Reshaping a nanobody's interface with CheW

The starting design is a 113-residue nanobody whose three binding loops rest against a surface made mostly of strands on the Marinomonas chemotaxis protein CheW. Every structure and outcome here is computed, not measured.

Target sequence: MSELAPVKENGNALVESKKGEQLQYLTFKLIDETYGINVMQIKEVLRYSEIAPVPGAPAFVLGIVNLRGNVVTVVDTRVRFSLPECTISDDTRIIIIEHDGEQVGLLVDAVQEVFYLYQNEIEQSPSVGNDAALMFIQGVYQKEEELVILLELDKMFERADETLAIEEMS

Starting nanobody: QVQLVESGGGLVQPGRSLRLSCAASGYSGPVLSMAWYRQAPGKQRELVASILINGNTRYADSVKGRFTISRDNGKNTVYLQMNSLKPEDTAVYYCNVQFDDYWGQGTQVTVSS

In silico complex, binder last:
């Protein structure tokens, strides 16, 4: 209760912490790199299970899973980011994220931990990773001796067929 | 030094209630997901319910509407309120932090008619 008093908005000075809003991120691994996504986007995290392939789907679509009667597309995050292939392991997880009522699964090498950071601790870093990943990068955060690549995943929900149709019509 | 301590199990009659709790210690930060699993003799361990730090919950079909999972983020403690217990609910109940492979010792729940 001590820090829960709302900031008043009545035309007087709005008092904010220098740190800004505290955010929670989940870290996960793709190969040797560590990525982070905002936990508020996470619907659930699943152990890897057999995924039904979808003929004709884009290369980064691994397939679909049935979650309690709902069909959810699973993206191979390595392929989406143009990263080298890796084998499925006991650490492999599917992170189910939600954006504007749509759900998608992200296949990742491992899920690590949740950590806190403040908005002003997010640094802009030019050209981290490859070109395929750049559109998803929000910024970076130095967590002890590890650089965490923070993602903004809105573009994960873009329709792939629209992109292909544009390129093919040229 | 991760430690999971389950409690609240016991012998009860059908239709009664029990409340399980599990305290997780040894974590330096927040825990994303906490869950309850159960294992009856001769069966595989199955998910009963899970809850994320953001409040999202998930239930097995067999317990939906009867069991309620909740958590106290300040204590890294998860609870399972089990109402309208049936003999089929008899099992050892295990606490788990989902993205770690740590398990508690379990607590026995026996529903006997």
């Amino acid at each position: 209760m001590s820090e829960l008093a709302p900031v008043k908005e009545n035309g007087n000075a709005l008092v904010e912490s220098k740190k800004g809003e505290q955010l929670q991120y989940l870290t996960f691994k793709l190969i040797d790199e560590t990525y982070g996504i905002n936990v508020m986007q996470i619907k659930e995290v699943l152990r890897y299970s057999e995924i039904a392939p979808v003929p004709g789907a884009p290369a980064f679509v691994l397939g679909i899973v049935n979650l309690r009667g709902n069909v959810v597309t699973v993206v191979d995050t390595r392929v989406r980011f143009s990263l080298p292939e890796c084998t499925i392991s006991d650490d492999t997880r599917i992170i189910i994220i939600e954006h504007d009522g749509e759900q998608v699964g992200l296949l990742v090498d491992a899920v690590q931990e949740v950590f806190y950071l403040y908005q002003n601790e997010i640094e802009q870093s030019p050209s981290v990773g490859n070109d395929a990943a750049l559109m998803f990068i929000q910024g970076v955060y130095q967590k002890e001796e590890e650089l965490v690549i923070l993602l903004e995943l809105d573009k994960m929900f873009e329709r792939a067929d629209e992109t292909l149709a544009i390129e093919e019509m040229s | 030094q991760v430690q999971l301590v389950e409690s609240g199990g016991g012998l009860v009659q059908p239709g009664r209630s029990l409340r399980l709790s599990c305290a997780a210690s040894g974590y330096s930060g927040p825990v994303l997901s906490m869950a309850w699993y159960r294992q009856a003799p001769g069966k595989q361990r199955e998910l009963v319910a899970s809850i994320l730090i953001n409040g999202n919950t998930r239930y097995a079909d067999s317990v939906k509407g009867r069991f309620t999972i909740s958590r106290d983020n300040g204590k890294n403690t998860v609870y399972l309120q089990m109402n309208s217990l049936k003999p089929e609910d008899t099992a050892v109940y295990y606490c788990n932090v989902q993205f770690d492979d740590y398990w508690g010792q379990g607590t026995q729940v026996t529903v006997s008619s």

Numbering runs sequentially along each chain, without an antibody scheme. In the nanobody's CDR1, P30 and L32 cover a hydrophobic patch formed by CheW's L26, V114 and Y116. CDR2 lies beside the target's V39 to E44, mixing nonpolar packing with backbone hydrogen bonds and a salt bridge. CDR3 reaches the target's V111 to E113 and R47. Each step swaps nanobody residues in the parent, the best design so far.

1. Is the L32->Y/I53->Q variant predicted to bind CheW less well than the parent? Prediction: yes, less well. In the parent, L32 sits against the target's L26 and V114, and I53 in CDR2 against its Q24 and V39. The variant cannot be placed reliably. Both swaps bring polar groups into largely nonpolar packing, a plausible cost, and neither is kept.

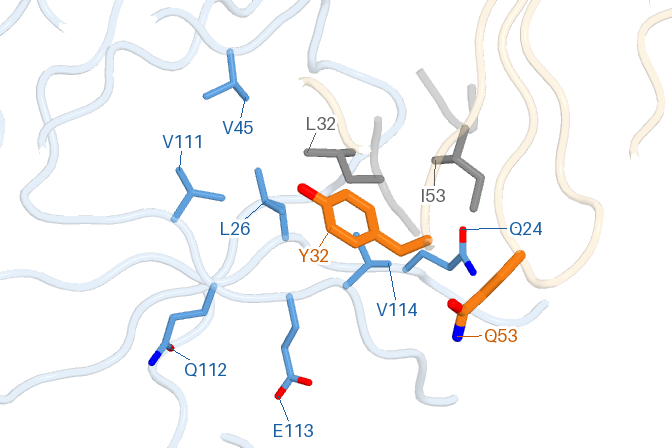
L32->Y/I53->Q near CheW's Q24, L26 and V114, with old side chains gray, new ones orange and target residues blue. Throughout, dashed lines are the polar contacts of just the one model drawn; the text goes by what most predictions agree on, which may be fewer bonds.

2. Is the L52->E/R58->K variant predicted to be the better binder here? Prediction: no, worse, so the parent stays. Within CDR2, L52 leans on the target's I42, and R58 forms a salt bridge with its E44. The variant's position is uncertain. Lysine preserves the positive charge, whereas glutamate puts a negative one beside a hydrophobic side chain, which may be the greater disturbance.

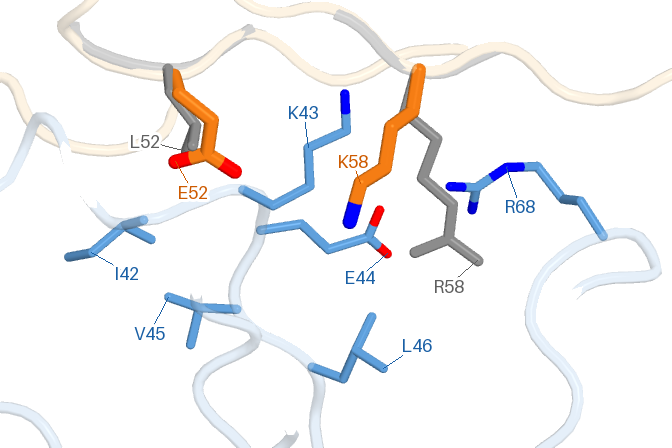
L52->E/R58->K overlaid on the parent's pose, with CheW's I42, E44 and R68.

3. Does L52->Y/N56->I do anything to predicted binding at all? Prediction: yes, it weakens it. Near the L52 contact, the parent's N56 hydrogen-bonds to the backbone of CheW's I42. An isoleucine side chain cannot make that bond, and tyrosine changes the shape of the neighboring packing. Either could explain why no dependable complex emerges. Both swaps are dropped.

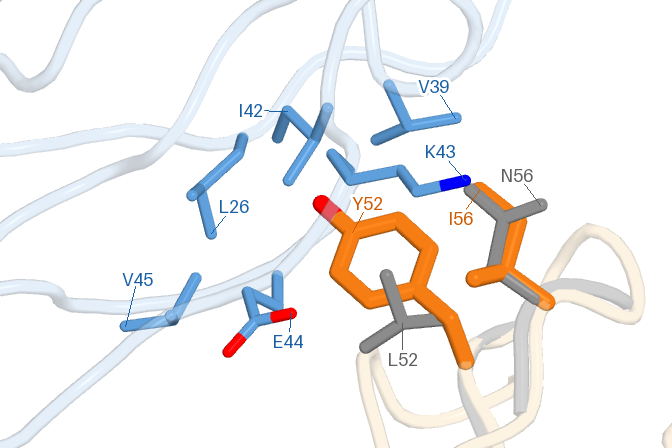
L52->Y/N56->I overlaid on the parent's pose, beside CheW's I42, K43 and E44.

4. If we introduce L52->F/D101->E, should we expect the binder to improve? Prediction: no, expect a decline. The parent's L52 meets CheW's I42, while D101 in CDR3 pairs with the target's R47. The swaps preserve hydrophobicity and charge, yet the variant finds no convincing fit. Side-chain shape or reach may therefore matter as well. The parent is retained.

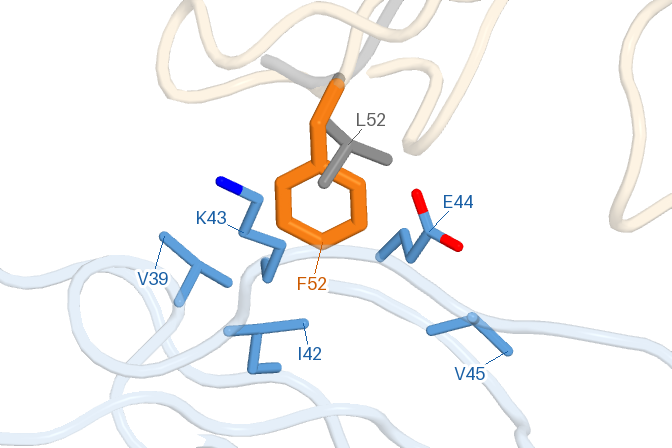
L52->F among CheW's V39, I42 and V45.

5. What does L32->F/R58->N/F99->L do to modelled binding? Prediction: it impairs it. The swaps enlarge the side chain facing CheW's L26 and V114, remove the charge paired with its E44, and take away the CDR3 ring lying along its V111, Q112 and E113. Without a trustworthy model of the new complex, these effects cannot be told apart. None of the swaps carries forward.

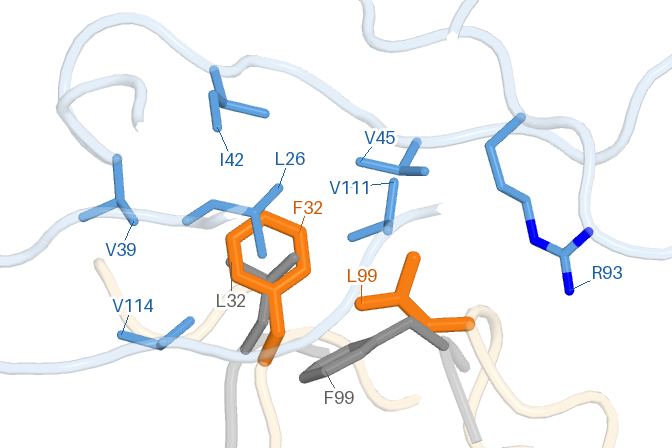
L32->F/F99->L with CheW's L26, V45, V111 and V114.

6. Is the I53->Y/N56->W/F99->N variant expected to bind less well than the parent? Prediction: yes, less well, and it is set aside. CDR2 receives large rings where isoleucine meets the target's Q24 and V39 and asparagine bonds to its I42 backbone. CDR3 trades its ring against the target's V111 to E113 for a small amide. The new contacts are unresolved, though lost hydrogen bonding and packing are reasonable suspects.

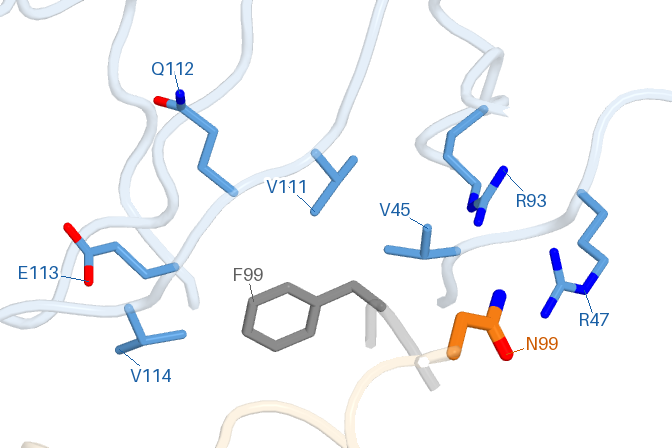
F99->N superimposed on the parent's pose, near CheW's V111, Q112 and E113.

7. Is L52->I/N54->D/Q98->I predicted to make the better binder? Prediction: no, a worse one. The parent's N54 touches CheW's M40 and hydrogen-bonds to the backbone of its V39 and I42. Aspartate has a similar shape but lacks the amide's hydrogen-bond donor, which may matter. The other swaps alter the contact with the target's I42 and a CDR3 residue that only grazes its V45 and R47. The variant has no clear placement and is discarded.

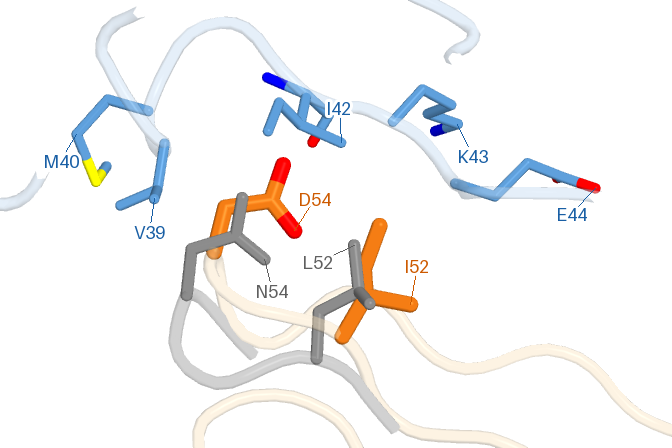
L52->I/N54->D superimposed on the parent's pose, with CheW's V39, M40 and I42.

8. Does P30->E/L52->F change computed binding at all? Prediction: yes, it weakens it. The parent's P30 lays a rigid, nonpolar ring against CheW's V114 and Y116, a role that flexible, charged glutamate probably fills poorly. Phenylalanine again replaces the leucine beside the target's I42, so neither swap can be singled out. The bound arrangement is uncertain, and the parent stands.

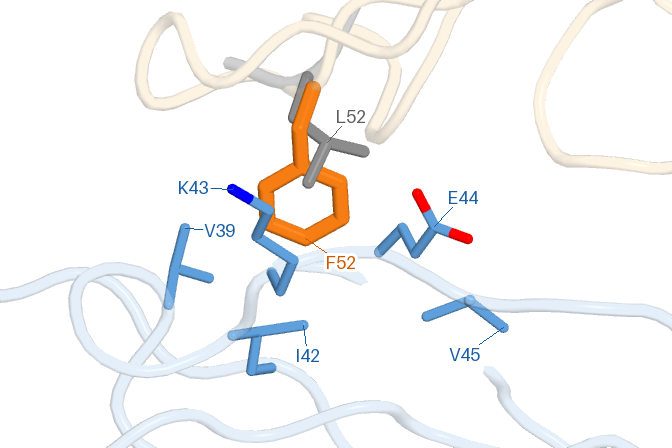
L52->F beside CheW's I42, K43 and E44.

9. Should we expect improvement from I53->T/Q98->M? Prediction: no, expect a decline. Threonine offers less nonpolar surface than isoleucine to CheW's Q24 and V39, while methionine replaces a glutamine that merely brushes its V45 and R47. Thinner CDR2 packing is one possible reason, but the variant yields no reliable structure to check. We keep the parent.

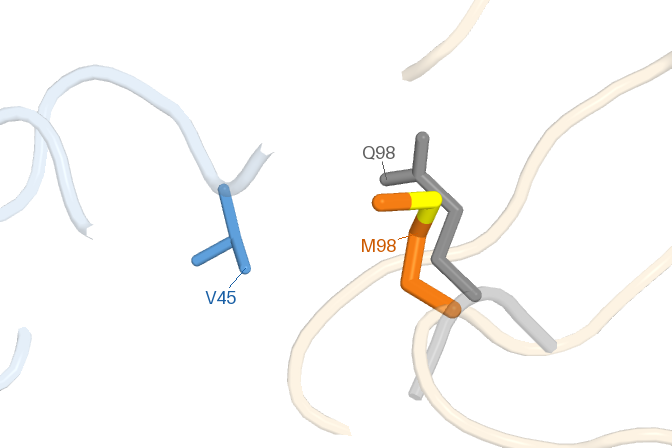
Q98->M laid onto the parent's pose, next to CheW's V45.

10. What does L32->F/F99->G do to predicted binding? Prediction: it impairs it, and the parent remains. CDR1 gains a ring at the position facing CheW's L26 and V114, while CDR3 loses the entire side chain resting on its V111 to E113. Glycine may also loosen the loop. No credible pose results, suggesting that bulk added in one place does not replace bulk removed elsewhere.

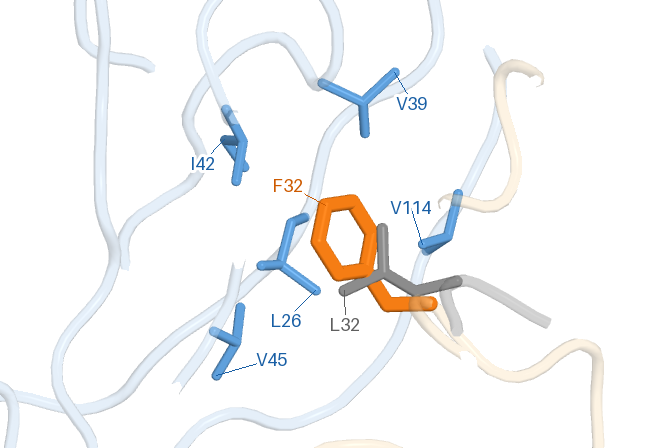
L32->F among CheW's L26, V39, I42 and V114.

11. Is the P30->L/N54->M/D101->W variant predicted to bind less well than the parent? Prediction: yes, less well. Hydrophobic side chains replace the proline on CheW's V114 and Y116, the amide bonded to its V39 and I42 backbone, and the acid paired with its R47. The variant's placement is unreliable, perhaps because greasy surface cannot stand in for those polar interactions. The swaps are left behind.

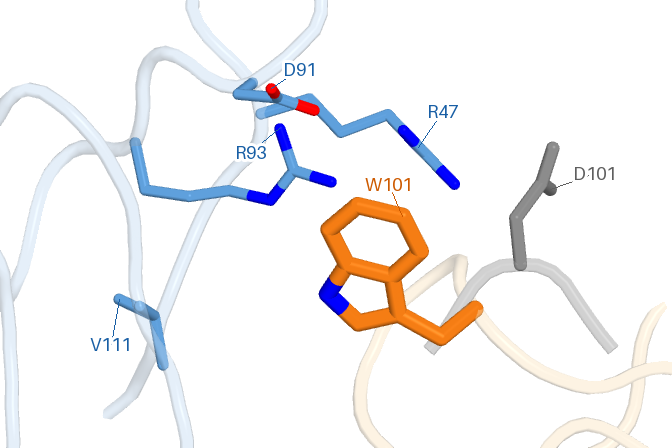
D101->W laid onto the parent's pose, near CheW's R47, D91 and R93.

12. Is the G29->K/S33->E variant predicted to be the better binder here? Prediction: yes, far better, and it becomes the parent. Neither original CDR1 residue has a lasting contact with CheW. Now K29 lies against the target's E113, and E33 just grazes its V45. Lysine suits an acidic neighbor, and replacing glycine may steady the loop. Still, these modest contacts do not fully explain so large a gain, and the credit belongs to the pair.

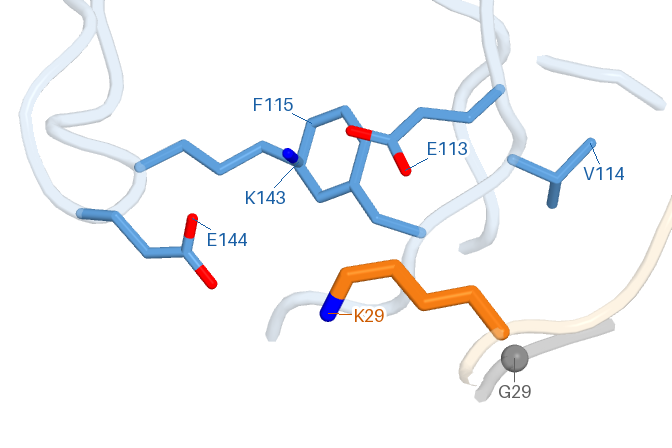
G29->K with CheW's E113, V114 and K143.

13. Does V31->I/T57->A/R58->K do anything to modelled binding? Prediction: yes, it strengthens it, and all three swaps carry forward. Nanobody positions 31 in CDR1 and 57 in CDR2 make no persistent target contact before or after. K58 keeps arginine's packing and salt bridge with CheW's E44 but loses the close approach to its positively charged R68. The nanobody's N56 also gains packing against the target's K43. Reduced repulsion may help, as may subtle loop adjustments. In hindsight, suspicion in step 2 falls more on L52->E, although the parent differs.

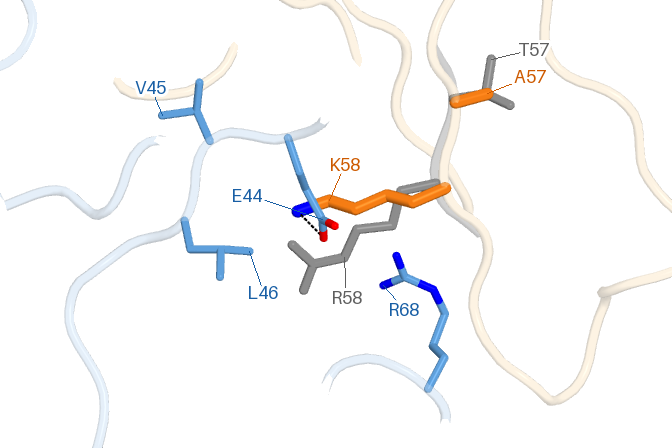
T57->A/R58->K near CheW's E44 and R68.

14. If we introduce P30->I/K58->Y, should we expect the binder to improve? Prediction: no, expect a steep decline. I30 retains proline's contacts with CheW's V114 and Y116 and adds its F115. Y58 rests on the target's R68, giving up the packing and salt bridge with its E44. The packing and salt bridge that the parent's K29 now makes with CheW's E113 vanish too. The lost charge pairs probably outweigh the new packing, and the parent stays.

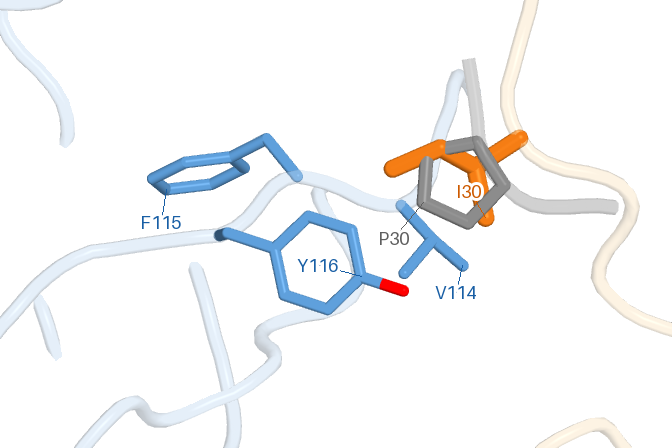
P30->I against CheW's V114, F115 and Y116.

15. What does E33->F/F99->Y do to computed binding? Prediction: it impairs it severely, so neither swap is kept. In this parent, F99 sits against CheW's V45, R47 and R93, a shift from its starting contacts, and E33 skims the same V45. A new ring and an added hydroxyl might crowd that area, or the lost negative charge might matter. The variant's pose is too uncertain to decide.

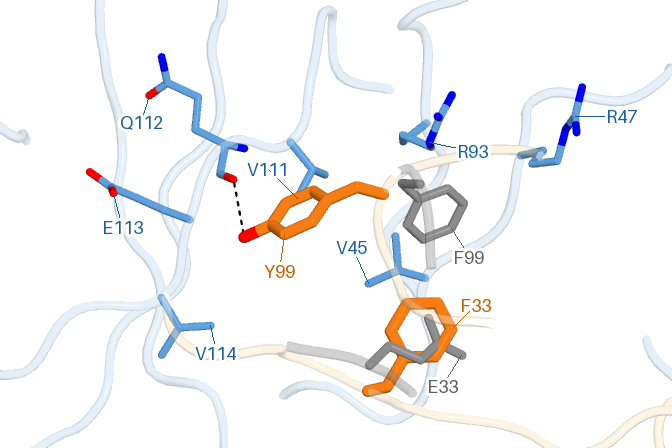
E33->F/F99->Y with CheW's V45, R47 and R93.

16. Is the L32->D/I53->Y/F99->L variant expected to bind less well than the parent? Prediction: yes, far less well. Aspartate brings charge to the position facing CheW's L26 and V114, where shedding water would likely be costly. The other swaps reshape the side chains meeting its Q24 and V39 and its V45, R47 and R93. No dependable complex remains to separate these effects, and the parent is unchanged.

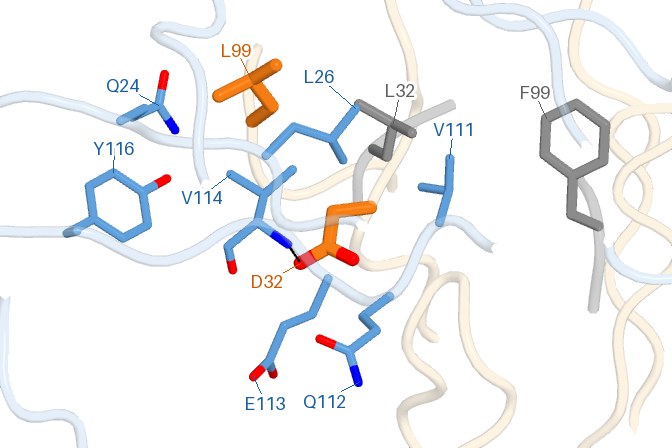
L32->D/F99->L near CheW's L26, V111 and V114.

17. Is L32->F/K58->N/F99->G predicted to give the better binder? Prediction: no, a far worse one, and it is dropped. F32 keeps leucine's contacts with CheW's L26 and V114 and also reaches its V39, I42 and V45, so a ring can fit here. N58 still touches the target's E44 and hydrogen-bonds to its R68, but the salt bridge is gone. G99 only brushes the target's R47, leaving its V45 and R93 behind. Those losses plausibly outweigh the broader CDR1 packing.

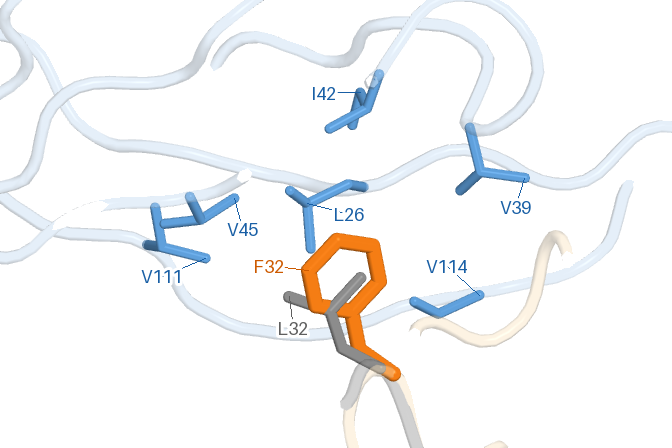
L32->F surrounded by CheW's L26, V39, I42, V45 and V114.

The best design overall comes from step 13 and carries G29->K/V31->I/S33->E/T57->A/R58->K. It is predicted to bind far better than the start, with moderate confidence in the modelled interface.

Final nanobody: QVQLVESGGGLVQPGRSLRLSCAASGYSKPILEMAWYRQAPGKQRELVASILINGNAKYADSVKGRFTISRDNGKNTVYLQMNSLKPEDTAVYYCNVQFDDYWGQGTQVTVSS

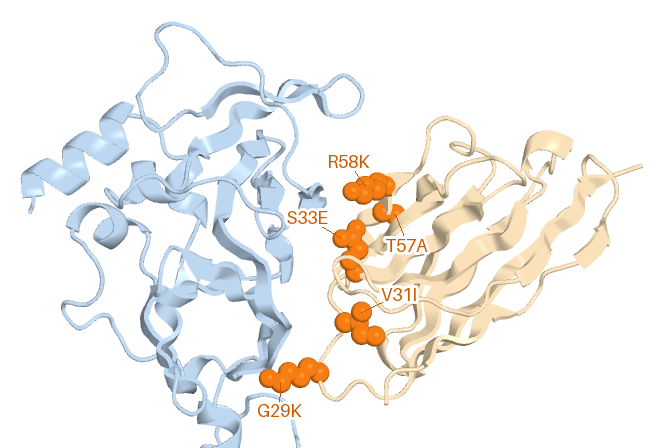
The final complex, with CheW pale blue, the nanobody pale orange and side chains that differ from the start as orange spheres.

Against this face of CheW, the predictions favor nonpolar packing supported by specific polar contacts. The packing comes from the nanobody's P30 on the target's V114 and Y116, L32 on its L26 and V114, L52 on its I42 and K43, I53 on its Q24 and V39, and the F99 ring on its V45, R47 and R93. Asparagines at nanobody positions 54 and 56 supply hydrogen bonds to the target's backbone. Lysines at 29 and 58 pair with CheW's E113 and E44, although the first also sits near the target's like-charged K143. Glutamate at nanobody position 33 accompanies the largest gain, with its own role unclear.

The predictions disfavor combinations that put charge or polarity into the nonpolar contacts, replace the CDR2 asparagines, remove the positive charge at 58, or alter the nanobody's L52, F99 or D101. Because every step combines swaps, these preferences are inferences about individual positions. What they favor overall is keeping the existing packing and hydrogen bonds intact while matching the target's charges around them.